Design review of a minibinder against an Entamoeba CID domain-containing protein

The starting design is a 73-residue minibinder with two helices joined by a loop, all three segments lying against a CID domain-containing protein from Entamoeba. The structures here are computed, and every effect on binding is a prediction drawn from them, not a measurement.

Target sequence: MSTTNDPNQFDMKLVNALIDISHGPEMVGCKSLEVIIDLVYQYPNSIETLIFRVEQFIDAAPPAYLLAGLYLIDSLIRYLSDENAITVEQRLTSKLSEIIRRICNTPLTTREKARTLLEHWQRHKTFGDELIESCINILRRSEIPNDINAIKIKTNVILLTQLPSDWNEYRIKEYANEVTQVLRVSTKSERHFAFIATPTRSDAEKLKEVLQRRVAETKGHIIPKVVWGTEYWMKSFKFEDEEGICTISKDKIPPDIIVNEQDGTYTVQRPNDMRMSIRMSREEPYNSRRYMPRPRSRESVSQRERSESRG

Starting design: SRDNDEKAIYKKVLEKFLKEARQMLKLLQIFFANAKKSNGELRALLTKKMKETREKIAWYEKNIQELKEDLAQ

Co-folded model of the target and the binder:
Amino acid sequence: MSTTNDPNQFDMKLVNALIDISHGPEMVGCKSLEVIIDLVYQYPNSIETLIFRVEQFIDAAPPAYLLAGLYLIDSLIRYLSDENAITVEQRLTSKLSEIIRRICNTPLTTREKARTLLEHWQRHKTFGDELIESCINILRRSEIPNDINAIKIKTNVILLTQLPSDWNEYRIKEYANEVTQVLRVSTKSERHFAFIATPTRSDAEKLKEVLQRRVAETKGHIIPKVVWGTEYWMKSFKFEDEEGICTISKDKIPPDIIVNEQDGTYTVQRPNDMRMSIRMSREEPYNSRRYMPRPRSRESVSQRERSESRG
Amino acid sequence: SRDNDEKAIYKKVLEKFLKEARQMLKLLQIFFANAKKSNGELRALLTKKMKETREKIAWYEKNIQELKEDLAQ
């Protein structure tokens, strides 16, 4: 389409897009980046404003937005003219180490994506090798070695924050049960929060997505947010809140929690199953009786009655 | 107690939100300080965003204080 040359309109649209950048799901971040790249094509004479605002964003944005800022810079280097791409690269060169130090304070997934981007730049010689290697080492040193007995567990708990006072326990259960089975709702309406526990991580992920959409319909200046919450037994351990992942020692996991170590998911052993197990170990008059095989002494082979026996 | 544990977890989440909101306000103020007076649309956008962010900050501060008082009992 036609290009424009209204620098005030470009600046307003660019700043709006930078404010809309989110550290959240890649889908949201990718959309905001596409908007900015489209603006650059629509306003080809606005490169000075672009670089100025991008530098302000990188310098002052919350750490949660810095990865999106780095992805934006990578996109600009790829899609701008060679002269403008070199200018962006030169401006970032003096700032990259500090940006990476700030990224050390972000969730593990964000740090891993930043390292992948740095390795990409290293392979493509986008920045000086010494600088990139230094930045990669900063990220590596920030990683805490895992306890040999530690595993990563994905929480089944969602935390609703900043809730309107009319979102009581009944209403929350109503909304959640439209989506999935709910094990527990714990809320304090006067404090504007609710914890919701689901049977599986998959249920929690589905519920979190649906509730995020529903809370987006809330009117007012304080908009509820749906985040990952923790189980009580996760309390003292490192929790990556963006991913909903707790790093915990295996021996600190309650015995009624069944963990799949391959994917970090868990379920809760049902109380009825637990109570049935206890009842069977205490059977009457099995109080002190031996385990007695069915009468299969002569035709003991038909004692496949273990099939009816609970063992 | 479990009630106090949940309040402590929520308070920590709000403290993270408050820190992020304060950083966002600083960014918006920098954007505004460098917005041309002739760019009324940009200045209006930033004024609205700063107002919204200040309201969030006030809300977080109030609720964090209430949780702090609850947990001190």

Early in helix 1, binder E6, I9 and Y10 cover a strand surface that includes target F193 and F195. Further along, binder L27 and F31 rest on target helices around V15, R53 and F57. The loop meets target N8, and helix 2 runs back past target M12, I19 and Q162 to R191. All swaps are in the binder.

1. Y10V and F17N, both in helix 1, are predicted to be advantageous. Valine gives up the tyrosine's hydrogen bonds to the backbone of target Q162 and H192, but stays against L159 and F193 and reaches F195. Binder N17 trades aromatic packing on target T161 and K225 for a hydrogen bond to Q162. An amide may suit this polar patch better, though neither swap is isolated. This candidate becomes the parent sequence.

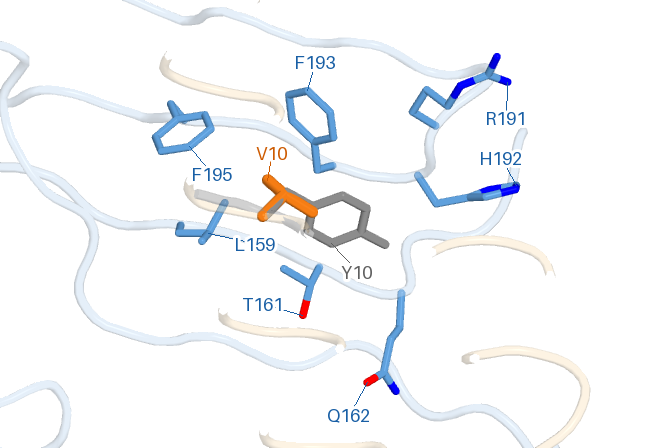
Y10V beside target L159, F193 and F195, with the old side chain gray, the new one orange and target residues blue. Throughout, dashed lines are the polar contacts of just the one model drawn; the text counts only contacts that most of the models share.

2. R2K in helix 1 and E41N in helix 2 are predicted to be tolerated. Lysine relieves a close approach of positive charges at target R184 and grazes S186, while binder position 41 only brushes the target before and after. Both sites seem peripheral, and the parent sequence stays.

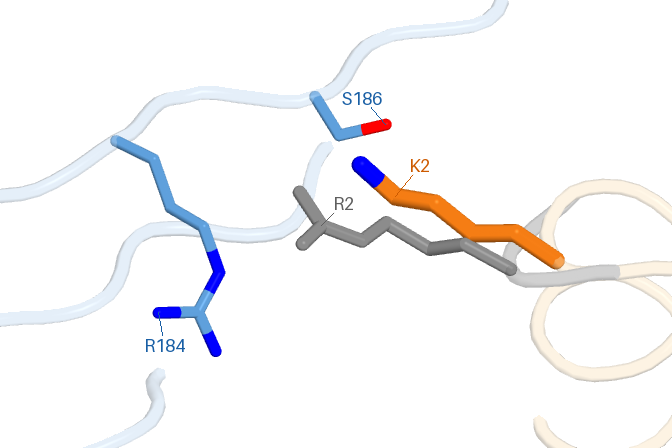
R2K near target R184 and S186.

3. For I30T in helix 1 and N39S in the loop, the predicted effect is negative. Threonine still leans on target Q56. Serine hydrogen-bonds to target N8 without the asparagine's packing, and binder S38 loses a hydrogen bond there. Binder N34 also shifts its bonding from target R53 to Q56. A loosened loop is one plausible cause, and both swaps are dropped.

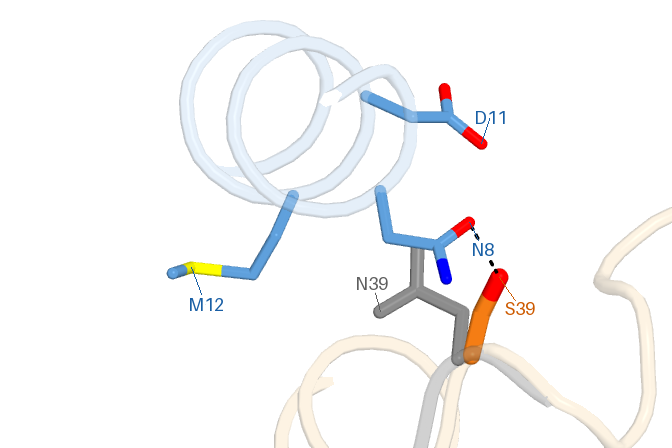
N39S with target N8, D11 and M12.

4. K7Y in helix 1 and E66L in helix 2 leave the prediction about level. Tyrosine keeps the contact with target F193 and adds K188; leucine lies against target R191 but cannot form the glutamate's salt bridge. The effects may be small or may cancel. Neither swap is kept.

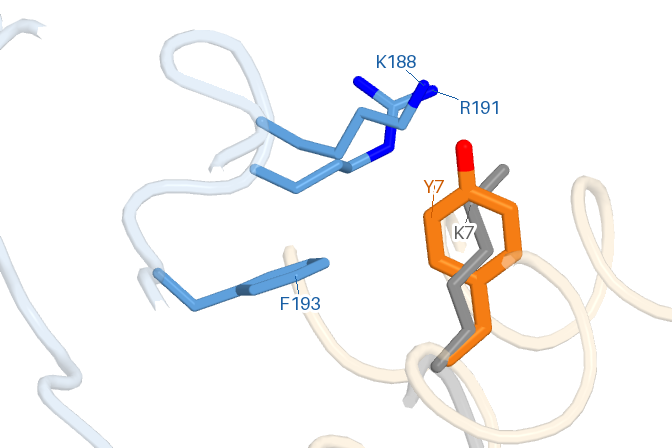
K7Y among target K188, R191 and F193.

5. N4S and N34G, in helix 1, are neutral in the calculation. Binder position 4 has no lasting contact in either form. Glycine loses the packing on target F52 but retains the backbone hydrogen bond to R53, and the backbone of binder I30 gains one to target Q56. The asparagine side chain appears dispensable. The parent sequence is unchanged.

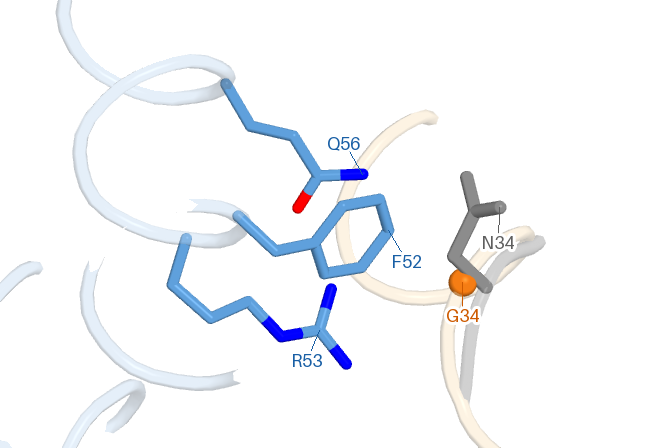
N34G beside target F52, R53 and Q56.

6. R2Q and D3Y, at the start of helix 1, bring no clear predicted change. Glutamine removes the positive charge near target R184, while tyrosine replaces a salt bridge to target K188 with packing. Charge at this tip may matter little, and the candidate is set aside.

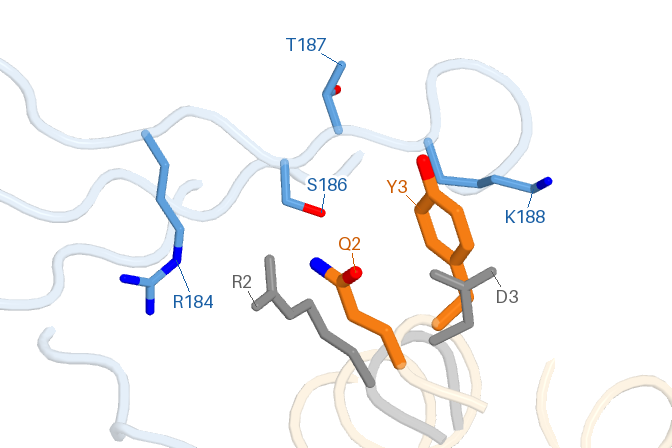
R2Q and D3Y near target R184, S186 and K188.

7. N4T in helix 1 with S38N in the loop is predicted to be tolerated. Binder position 4 still finds no regular partner. Binder N38 loses the backbone hydrogen bond to target N8 but keeps one through its side chain, which may suffice. The parent sequence stands.

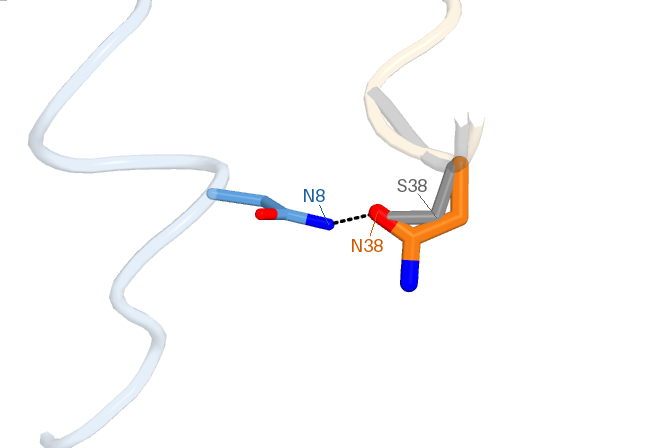
S38N next to target N8.

8. L27Y in helix 1 and Y60F in helix 2 give a large predicted loss. Leucine fits against target F57, A60 and A61; the bulkier tyrosine leaves A61 and hydrogen-bonds to target S22. Binder M24 and F31 lose their hold on target P62 and R53 respectively, which suggests crowding. Phenylalanine also removes the hydroxyl that bonds to target Q162, so either swap could be responsible. Both are discarded.

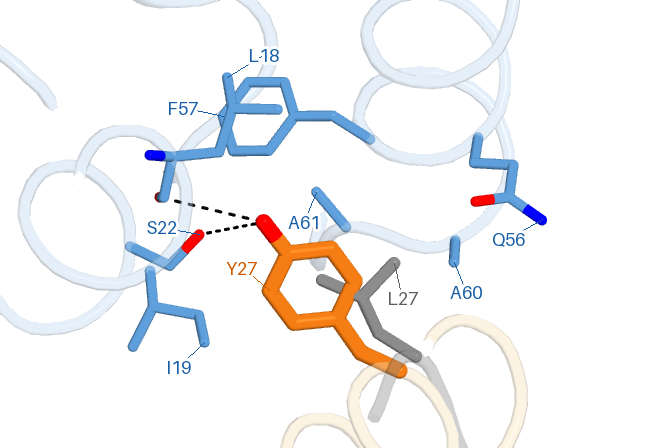
L27Y among target S22, F57, A60 and A61.

9. Q23M in helix 1 and N39R in the loop are disfavored by the calculation. Methionine extends the packing on target P62 to P63. Arginine, however, makes no stable contact, and both it and binder S38 let go of target N8. Release of the loop is the likelier cause, and the parent sequence is retained.

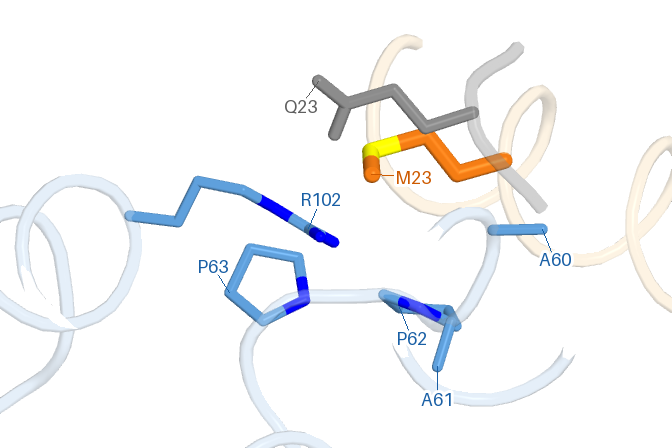
Q23M beside target P62 and P63.

10. V10Y and N34T, in helix 1, produce a predicted gain. The restored tyrosine packs against target T161 and F193 and again bonds to the backbone of Q162 and H192. Threonine keeps the asparagine's contacts and adds hydrogen bonds to target R53 and Q56. These polar links may outweigh binder F31's loss of packing on target L18 and of its backbone bond to R53, but the credit cannot be divided. This candidate becomes the parent sequence.

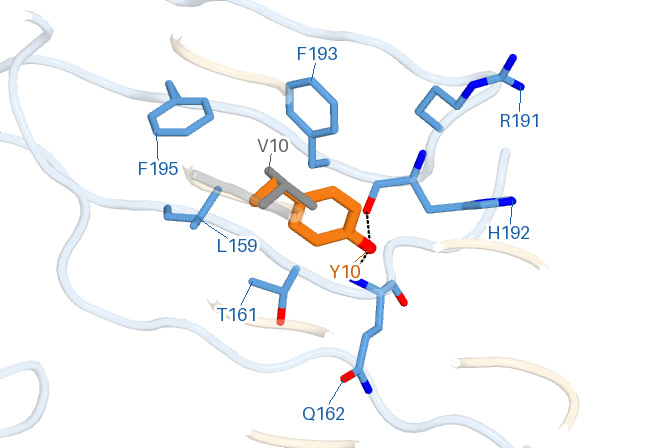
V10Y with target T161, Q162, H192 and F193.

11. D3E in helix 1 and L42D in helix 2 are predicted to be severely damaging. Glutamate preserves the salt bridge to target K188, so suspicion falls on L42D. Leucine covers target D11, M12 and V15, whereas aspartate leaves V15 and puts negative charge beside D11. A new salt bridge to target R53 apparently cannot compensate, and binder T34 loses its backbone bond to that arginine. Neither swap is kept.

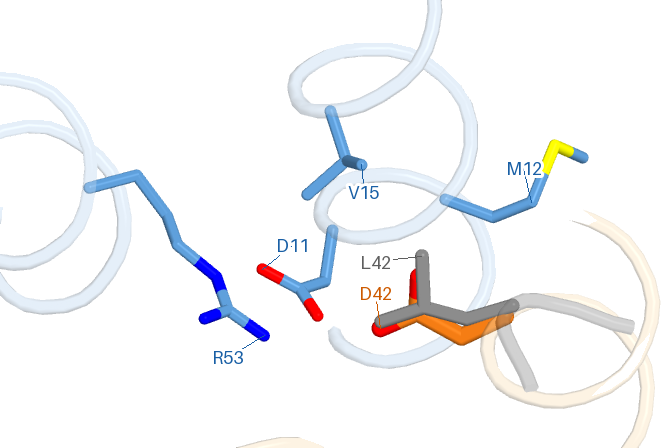
L42D among target D11, M12, V15 and R53.

12. With K7V and A8P in helix 1, the predicted effect is neutral. Valine takes over the lysine's contact with target F193, and binder position 8 remains off the interface. Proline usually disrupts a helix, but may cost less this close to its beginning. The parent sequence stays.

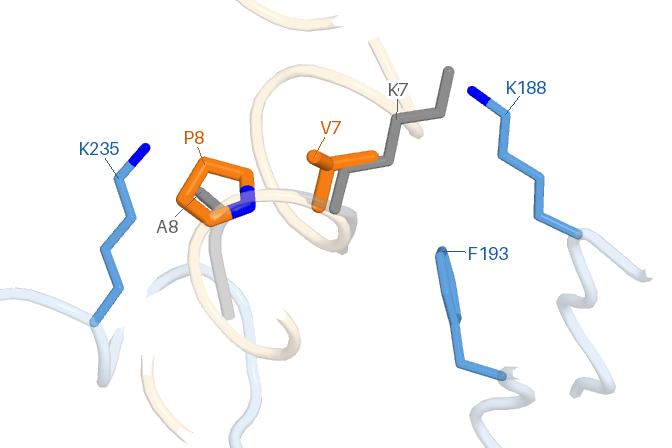
K7V and A8P near target K188, F193 and K235.

13. F31D in helix 1 and K49I in helix 2 are strongly disfavored by the calculation. In the parent sequence, the phenylalanine lies on target V15, R53 and Q56, and the lysine on target I19. The binder now sits differently, its aspartate pairing with target R275 and R282 and its isoleucine meeting M274 and I278. Replacing an interface ring with a small charged group probably undermines the original placement, though K49I may contribute. The candidate is dropped.

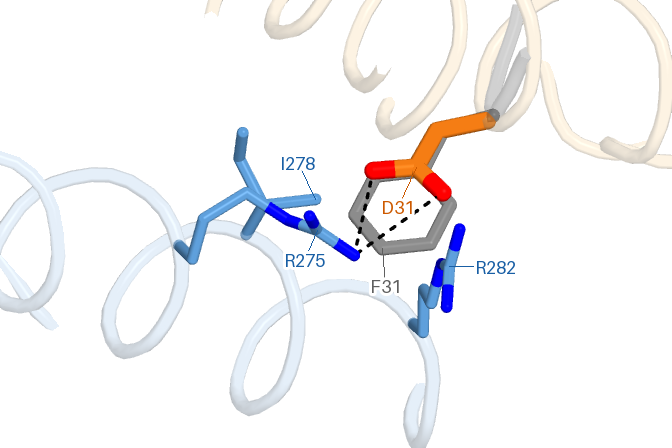
F31D near target R275, I278 and R282, with the old binder laid onto the new pose.

14. Q23M in helix 1 and E55N in helix 2 are predicted to be tolerated. Methionine again spans target P62 and P63, and asparagine gives up only a glancing contact with target H221. This supports N39R as the source of the loss in candidate 9, although the parent sequence differs. Neither swap is carried forward.

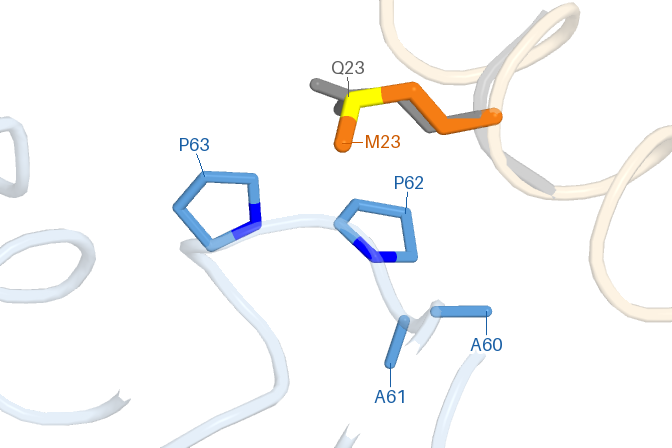
Q23M alongside target A60, A61, P62 and P63.

15. E6F in helix 1, paired with E55N, makes little predicted difference. Phenylalanine loses the hydrogen bond to target S186 but packs there and on F193 and F195, and binder R2, I9 and V13 pick up contacts. Added packing may offset the lost bond, while binder N55 again stays clear of the target. The parent sequence holds.

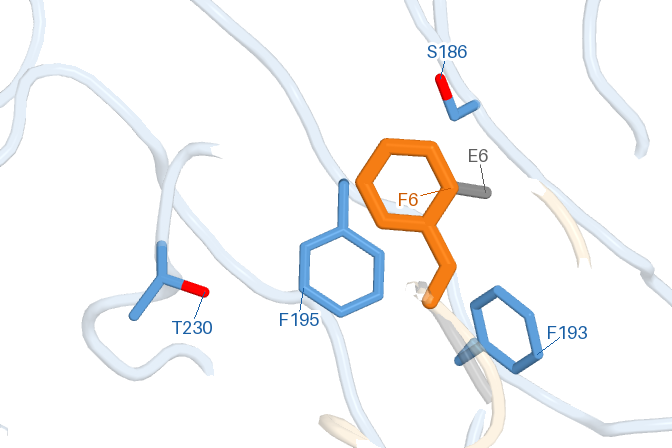
E6F against target S186, F193 and F195.

16. E66N and D70E, late in helix 2, come out about even in the calculation. Asparagine gives up a salt bridge to target R191, while the longer glutamate keeps its own and adds packing, which may be enough for that arginine. Binder E6 also slips off target F193. The swaps are not adopted.

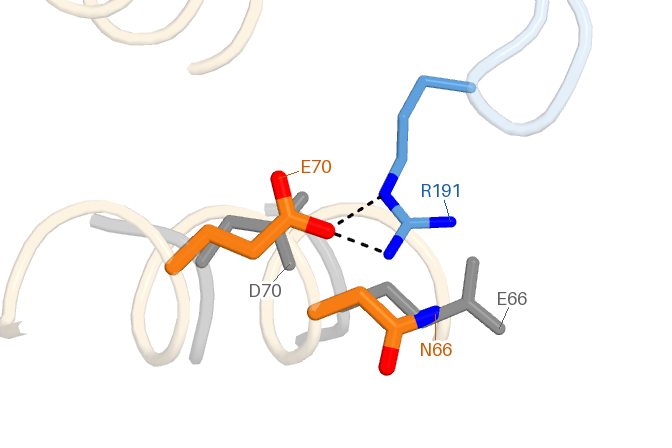
E66N and D70E around target R191.

17. Y10E and T34A, in helix 1, are predicted to be tolerated. Glutamate stays on target F193 and hydrogen-bonds to T161 in place of the Q162 and H192 backbone. Alanine keeps only the packing on target F52. Binder E6 and K7 leave target F193, while binder V13, N17 and F31 gain contacts with target L159, K225 and L18 respectively. The contacts do not fully explain why the lost bonds cost so little. The parent sequence remains.

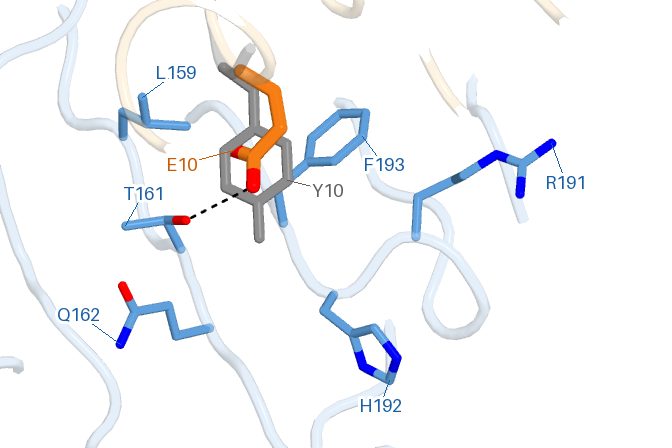
Y10E with target T161, Q162, H192 and F193.

The best design overall is candidate 10. It differs from the start only by F17N and N34T, which together give a large predicted gain.

Final design: SRDNDEKAIYKKVLEKNLKEARQMLKLLQIFFATAKKSNGELRALLTKKMKETREKIAWYEKNIQELKEDLAQ

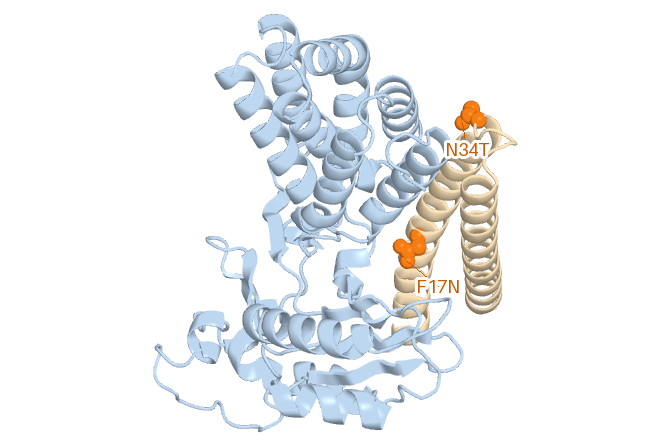
The final complex, with the target pale blue, the binder pale orange and the F17N and N34T side chains as orange spheres.

Against the target's helices, the predictions favor hydrophobic binder side chains: L27 on target F57, A60 and A61, F31 on target V15, R53 and Q56, and L42 on target M12 and V15. The large predicted losses involve tyrosine at binder position 27 or aspartate at 31 or 42, so these are best avoided, even where they offer new polar contacts. Each comes with a second swap, which makes it prudent to keep binder Y60 and K49 too.

Around that core, the predictions favor compact, uncharged polar residues: binder N17 by target Q162, T34 by target R53 and Q56, and N39, rather than serine or arginine, on target N8. Binder Y10 with T34 is a favored pairing, although glutamate with alanine does about as well. The swaps tried at binder positions 2 to 4, 6 to 8, 55, 66 and 70 suggest room for variation there, with no predicted gain.